Tuning a nanobody against bacterial spermidine synthase

A tyrosine sits on a helix of bacterial spermidine synthase, beside a strand whose backbone is available for pairing. Our starting nanobody reaches both with its CDR3 loop, lying along the strand as though extending the target's sheet.

Target sequence: MKKSFDHVLTESGFTILNFMEHFFQPQGYTAIWLLGESHFALHTFPEENKTYIELSSCNEQMYDLFIKLIKLPVLKES

Starting nanobody: EVQLVESGGGVVQPGGSLRLSCAASGFTSSDYNSYWYRQAAGIERELIAAILTDGETVYVDSVKGRFTISRDNSENTMYLQMNSLRAEDTGLYYCARMRGRRDDGRGRFIIIWGQGTLVTVSS

Folding the sequences together gives this model.
């Protein structure tokens, strides 16, 4: 999961400055990527079968490209 | 509250066909991208097909020409028609839907997962 999002973020033009993650007991995962002038966050709630993602960016072109690419990252890993 | 329920999994011989269904309860919106993923034992869950809100479909090379994703928005149901099944198609199949909202330069997305339906291809 992290590897796929690292790829999508860098392909969109973002620079990843730092990364933090935490695995909860008995389940659940939280991660945040610190980007140049923005952030990307991922939160899983397996007990509710939901995953929340958030991308904050003032660069509209990078943001739009990220949205297009997020549907492709898993497809490129055949 | 939104829930996804997959059905249609089972045991088939190589070369056989199955049709998977993914029913959503609690909403009828067509503004979600819809996805099928599969997970073989010991392998990370992989995307195999998607149908976007505009109707565009995307497939990975390993299933292209054999699998067809479709949807019926009036029934709030998505399908995966699987033909010419191979042993390598064995795995747990999940449907997923992603809803996005953009607000003041922030994109917030929720991905909703189903529980999975097992497909076993064996002779």
């Amino acid at each position: 999961m992290k590897k796929s999002f690292d790829h999508v973020l860098t392909e969109s033009g973002f620079t990843i400055l730092n990364f933090m993650e935490h695995f909860f007991q008995p389940q659940g995962y939280t991660a945040i990527w610190l980007l140049g002038e923005s952030h990307f966050a991922l939160h899983t709630f397996p007990e509710e079968n939901k995953t929340y993602i958030e991308l904050s960016s003032c660069n509209e072109q990078m943001y739009d490209l990220f949205i297009k690419l997020i549907k492709l990252p898993v497809l490129k890993e055949s | 509250e939104v829930q996804l329920v997959e059905s249609g999994g089972g045991v088939v011989q190589p070369g056989g066909s199955l049709r998977l269904s993914c029913a959503a309860s609690g909403f009828t919106s067509s503004d979600y991208n819809s996805y099928w993923y599969r997970q073989a034992a010991g392998i990370e869950r992989e995307l195999i097909a998607a149908i976007l809100t505009d109707g565009e479909t995307v497939y990975v090379d390993s299933v292209k020409g054999r699998f067809t994703i479709s949807r019926d928005n009036s029934e709030n149901t998505m399908y995966l028609q699987m033909n010419s099944l191979r042993a390598e198609d064995t795995g747990l199949y999940y449907c997923a839907r992603m809803r996005g909202r953009r607000d003041d330069g922030r994109g917030r997305f929720i991905i909703i997962w189903g529980q999975g339906t097992l497909v076993t291809v064996s002779s």

The tyrosine is the target's Tyr63, and the strand runs from Asn49 to Ser57. Numbering is sequential along each chain and follows no antibody scheme. All structures and binding effects here are computed, not measured, and may be mistaken. Each trial mutates the best binder so far, the incumbent, and only an improvement replaces it.

The first trial is Y59I, at a CDR2 tyrosine with no lasting contact with the target. With Y59I in place, the target is predicted to be engaged about as well as by the incumbent. Isoleucine makes no stable contact either, which probably explains the tie.

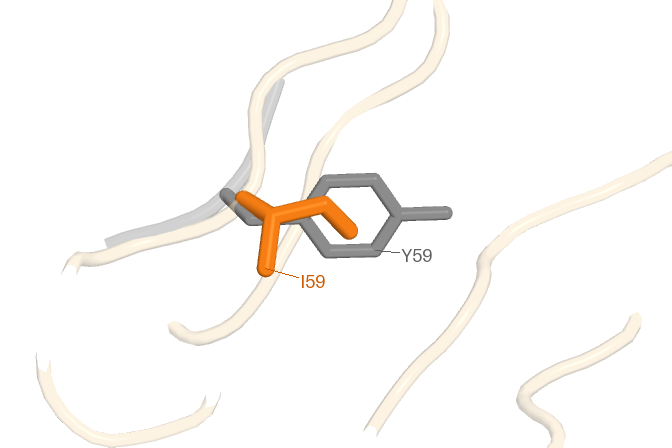
Y59I, with the old side chain in gray and the new in orange; target residues, otherwise blue, are too distant to be drawn. These views use one predicted model apiece and draw its polar contacts as dashes; the description keeps to bonds found in a majority of the models.

Y35F/I111E changes a CDR1 tyrosine that grazes the target's Lys71 and a CDR3 isoleucine that rests on target Thr51 and pairs with its backbone. The binder with Y35F/I111E is predicted to underperform the incumbent. No reliable bound structure emerges. A charge in the paired strand may be unwelcome, but the lost tyrosine hydroxyl could also matter.

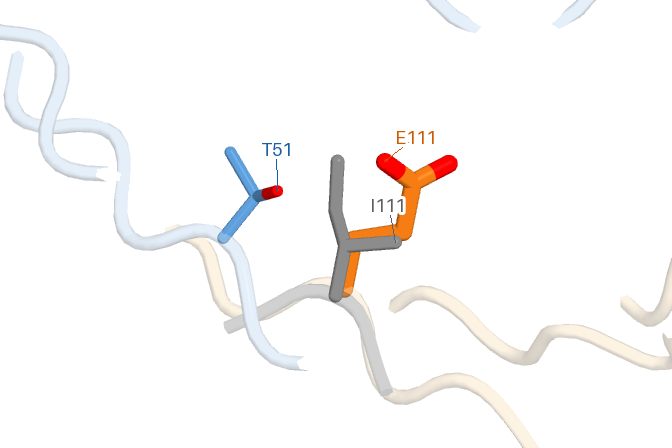
I111E beside the target's Thr51.

I110L reshapes a CDR3 side chain lying against the target's Lys50 and Tyr52. In this model, it appears to leave the binder no better or worse at binding. Leucine covers the same residues, suggesting that either hydrophobic shape serves.

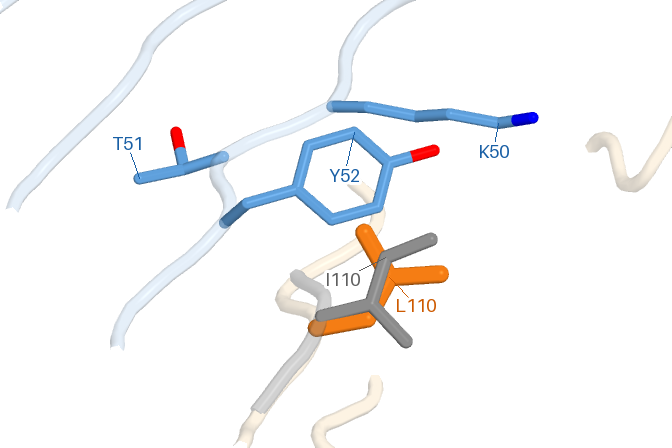
I110L with the target's Lys50, Thr51 and Tyr52.

R102K replaces a CDR3 arginine that leans on the target's Tyr63 and forms a salt bridge with its Asp64. In silico, the variant's affinity is on par with the incumbent's. Lysine keeps both interactions and also reaches target Glu60, so one positive side chain seems to substitute for the other.

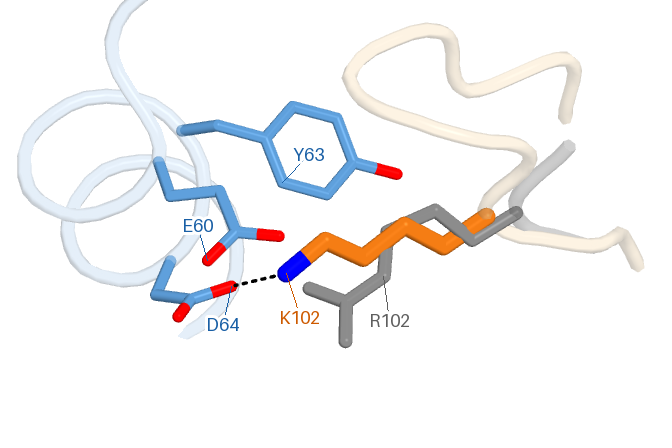
R102K with the target's Glu60, Tyr63 and Asp64.

Next comes R106H/G107M. The binder's Arg106 touches target Ser56, while Gly107 makes backbone hydrogen bonds to the target's Leu55 and Tyr63. The result is modelled to be about as tight a binder as the incumbent. His106 adds hydrogen bonds to Ser56 and Tyr63, and Met107 settles against Tyr63 and Ile67 on the target's helix. Extra contacts alone do not guarantee a gain.

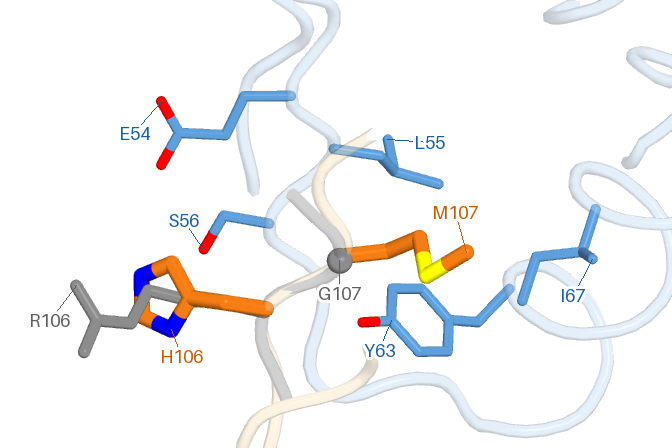
R106H/G107M with the target's Leu55, Ser56, Tyr63 and Ile67.

L52T/Y59L alters CDR2, where Leu52 meets the target's Lys71 and Tyr59 has no regular partner. Edited this way, the binder is expected to bind about as strongly as before. Thr52 touches target Leu72 instead and Leu59 remains unengaged, so this may simply trade one contact for another.

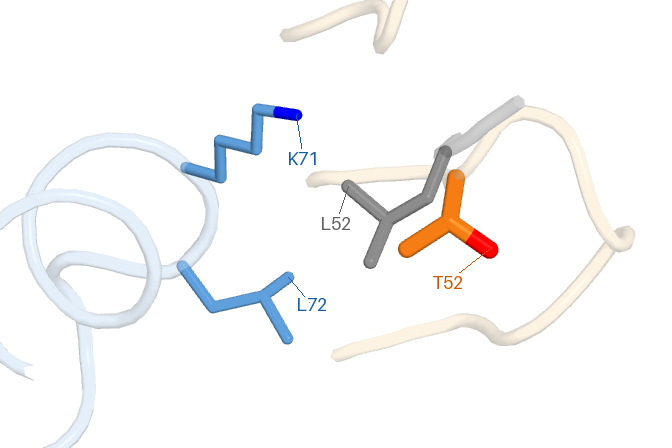
L52T near the target's Lys71 and Leu72.

R102G/G107S removes the arginine that meets the target's Tyr63 and Asp64, and replaces the glycine bonded to its Leu55 and Tyr63. With both in place, predicted engagement is about level with the incumbent's. The pose shifts: Ser107 adds a hydrogen bond to Tyr63, and binder Arg106 forms a salt bridge with target Glu54. These gains may offset the lost bridge to Asp64, or that bridge may contribute little.

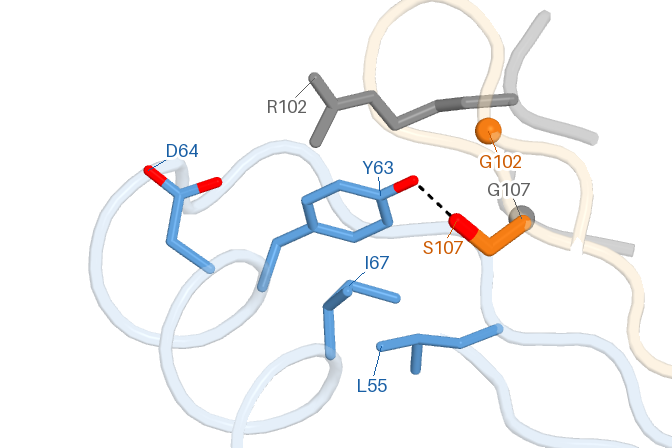
R102G/G107S with the target's Leu55, Tyr63, Asp64 and Ile67.

G107A/I112L adds a methyl group to that same glycine and changes a CDR3 isoleucine that only brushes target Asn49. This binder is predicted to outbind the incumbent, and takes its place. Ala107 stays paired with the target's Leu55 and trades its hydrogen bond to Tyr63 for packing against it, while Leu112 rests on target Lys50. Closer nonpolar contact is a plausible reason, though neither mutation can be credited alone.

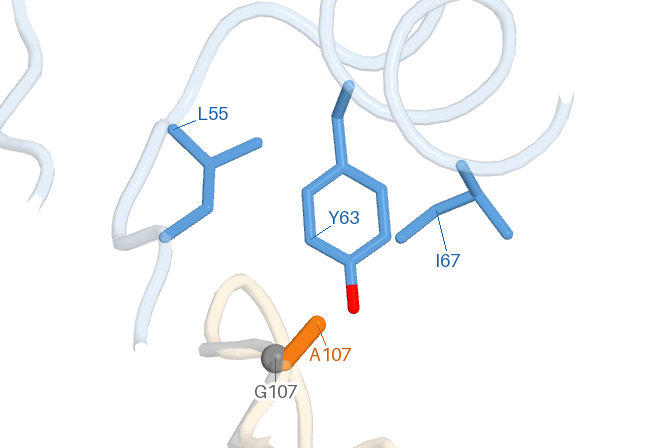
G107A with the target's Leu55, Tyr63 and Ile67.

L52F/L112Y puts aromatic rings in place of leucines touching the target's Lys71 and Lys50, respectively. In the model, the pair appears to leave binding no better or worse. Each ring meets the same lysine as its predecessor, and binder Arg108 loses a salt bridge to target Glu54. The added bulk seems to find nothing new to hold.

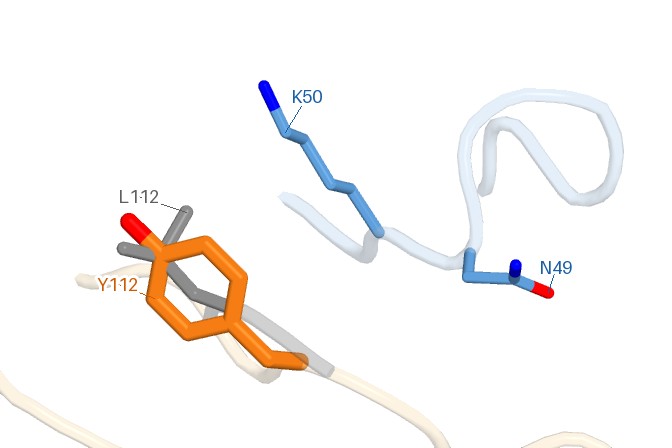
L112Y with the target's Asn49 and Lys50.

F109R replaces a CDR3 phenylalanine that pairs with the backbone of target Ile53 and nestles among the target's Ile53, Ile67 and Ile70. In silico, affinity falls far below the incumbent's. No trustworthy pose is found. The likely cause is the cost of burying a charge among hydrocarbon side chains that cannot compensate for it.

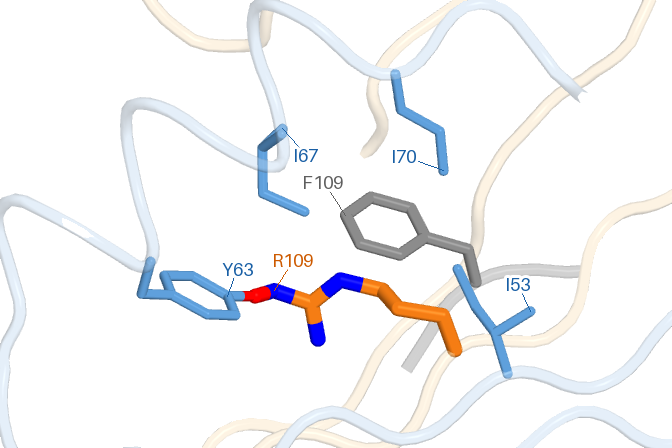
F109R with the target's Ile53, Tyr63, Ile67 and Ile70.

R102K returns on the current incumbent, whose Arg102 still contacts the target's Tyr63 and Asp64. The resulting binder is computed to be about as tight as the incumbent. This time lysine touches Tyr63 without forming the salt bridge, another hint that the bridge is dispensable.

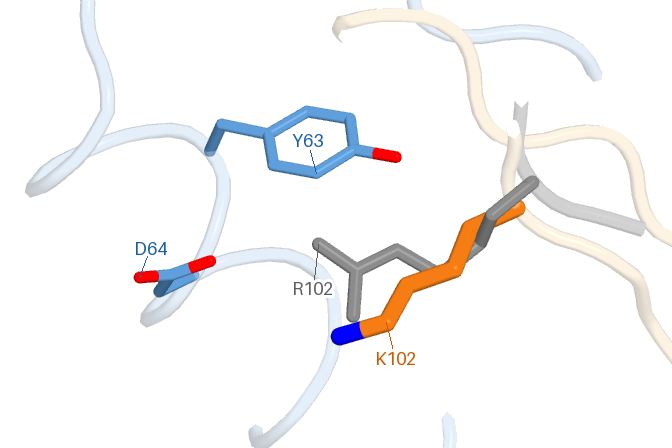
R102K with the target's Tyr63 and Asp64.

V58D/A107L changes a CDR2 valine resting on target Leu72 and the alanine against target Tyr63. So mutated, the binder is expected to bind about as strongly as the incumbent. Leu107 spreads over the target's Tyr63, Phe66 and Ile67, but the pose moves, binder Phe109 loses Ile67, and Asp58 merely skims target Lys71. Gains and losses may cancel.

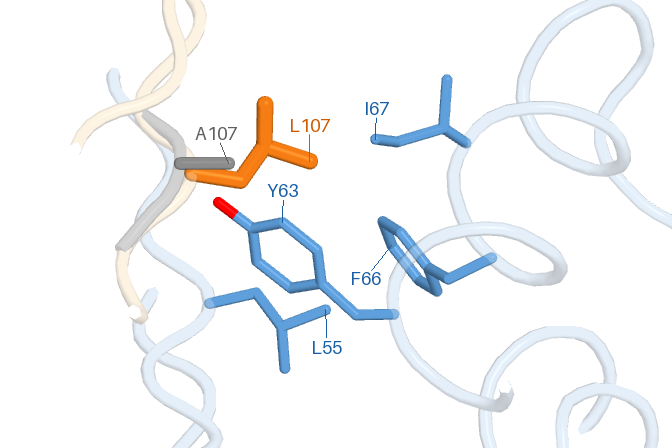
A107L with the target's Leu55, Tyr63, Phe66 and Ile67.

F109W enlarges the ring lodged among the target's Ile53, Ile67 and Ile70. With F109W in place, the target is predicted to be engaged better, and this becomes the incumbent. Tryptophan retains those contacts and the backbone pairing, and also reaches the target's Leu55 and Phe66. It probably fills the hydrophobic pocket between strand and helix more completely.

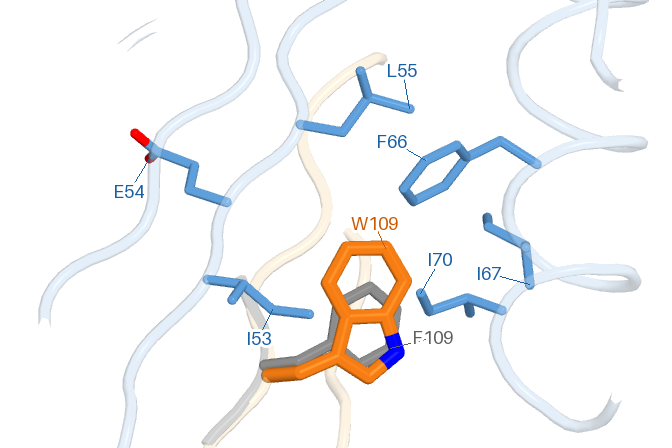
F109W with the target's Ile53, Leu55, Phe66, Ile67 and Ile70.

L52I/I110D alters a leucine that now grazes target Leu72 and the isoleucine lying across the target's Lys50 and Tyr52. This binder underperforms the incumbent in the prediction. Ile52 sits against Leu72, while Asp110 keeps Tyr52 but loses Lys50 despite their opposite charges. Aspartate offers little nonpolar surface and generally suits strands poorly, making it the likelier culprit, though it is not tested alone.

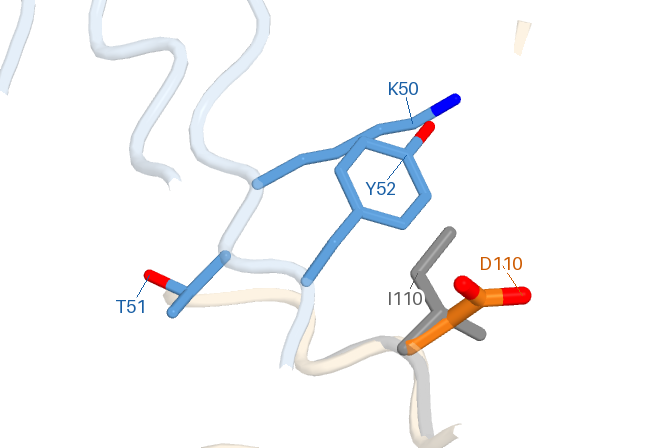
I110D with the target's Lys50, Thr51 and Tyr52.

T53D/V58H changes two CDR2 residues: Thr53, which has no persistent contact, and Val58, now only lightly touching the target's Leu72 and Leu75. In this model, the pair appears to improve binding, and both mutations are carried forward. His58 lies against both leucines, and Asp53 just reaches target Lys71. The binder's Leu52 and Val60 also gain contacts with Leu72 and Leu75, respectively. Better coverage of this target loop may explain the gain, but the two mutations' shares are unknown.

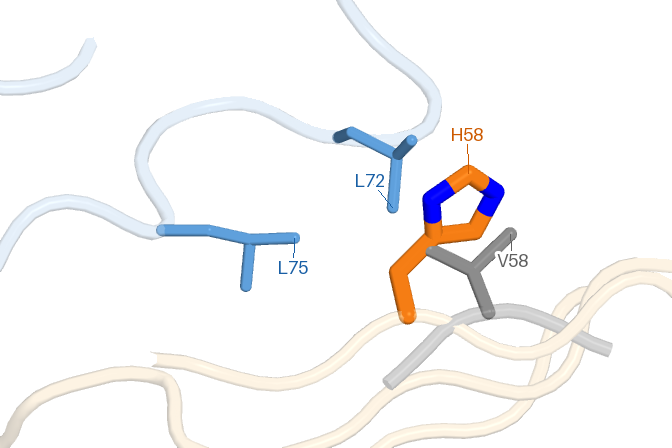
V58H with the target's Leu72 and Leu75.

Y59F removes the hydroxyl from a tyrosine that now skims target Leu75. The variant's computed affinity is on par with the incumbent's. Phenylalanine makes the same glancing contact, consistent with a position at the margin of the interface.

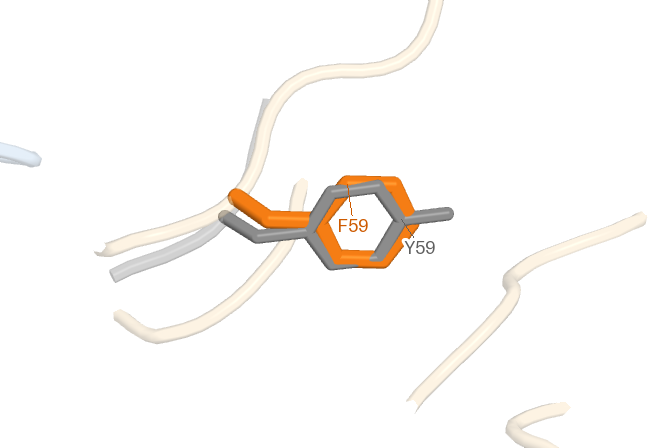
Y59F, with no target residue near enough to be drawn.

G105I replaces a CDR3 glycine whose backbone pairs with target Ser57. The result is predicted to be a tighter binder and becomes the incumbent. Ile105 keeps that bond without adding a contact, and binder Arg106 loses a salt bridge to target Glu54, so the contacts do not explain the gain. One possibility is that a branched residue favors the extended backbone needed for pairing.

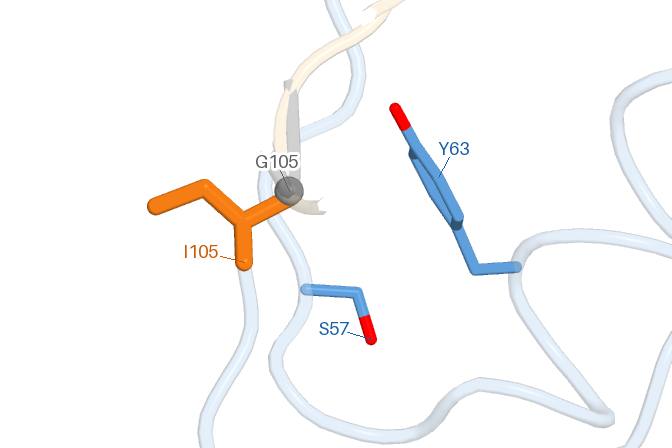
G105I with the target's Ser57 and Tyr63.

The best design overall carries T53D/V58H/G105I/G107A/F109W/I112L. It is predicted to bind far better than the starting nanobody, with a confidently modelled interface.

Final nanobody: EVQLVESGGGVVQPGGSLRLSCAASGFTSSDYNSYWYRQAAGIERELIAAILDDGETHYVDSVKGRFTISRDNSENTMYLQMNSLRAEDTGLYYCARMRGRRDDIRARWIILWGQGTLVTVSS

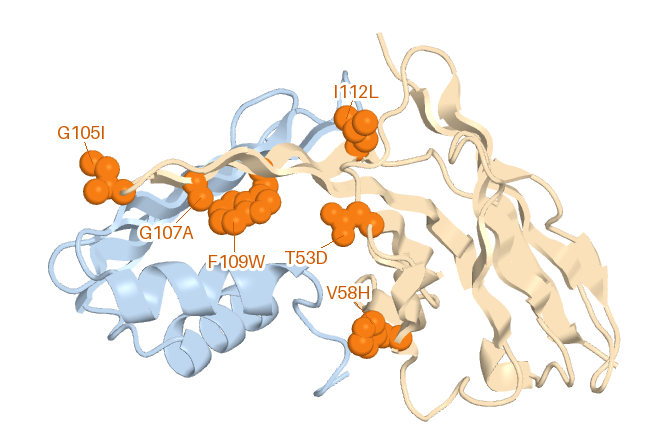
The final complex, with the target in pale blue, the binder in pale orange and side chains that differ from the start as orange spheres.

The predictions favor a binder that pairs its backbone with the target's strand through positions 105, 107, 109, 111 and 113. The clearest side-chain preference is a large aromatic at 109, where tryptophan beats phenylalanine in the pocket beside the helix. Isoleucine is preferred over glycine at 105, and either isoleucine or leucine suits 110. Alanine at 107, against target Tyr63, is favored together with leucine at 112, while larger residues at those positions show no advantage in the combinations tried.

In CDR2, the predictions favor His58 together with Asp53, with the histidine and nearby nonpolar side chains covering the target's Leu72 and Leu75. Binder positions 59 and 102 appear tolerant. The main thing to avoid is charge in place of the hydrophobic run from 109 to 111: arginine at 109 is strongly disfavored, and acidic residues at 110 and 111 are suspect, although each is tested only alongside another mutation.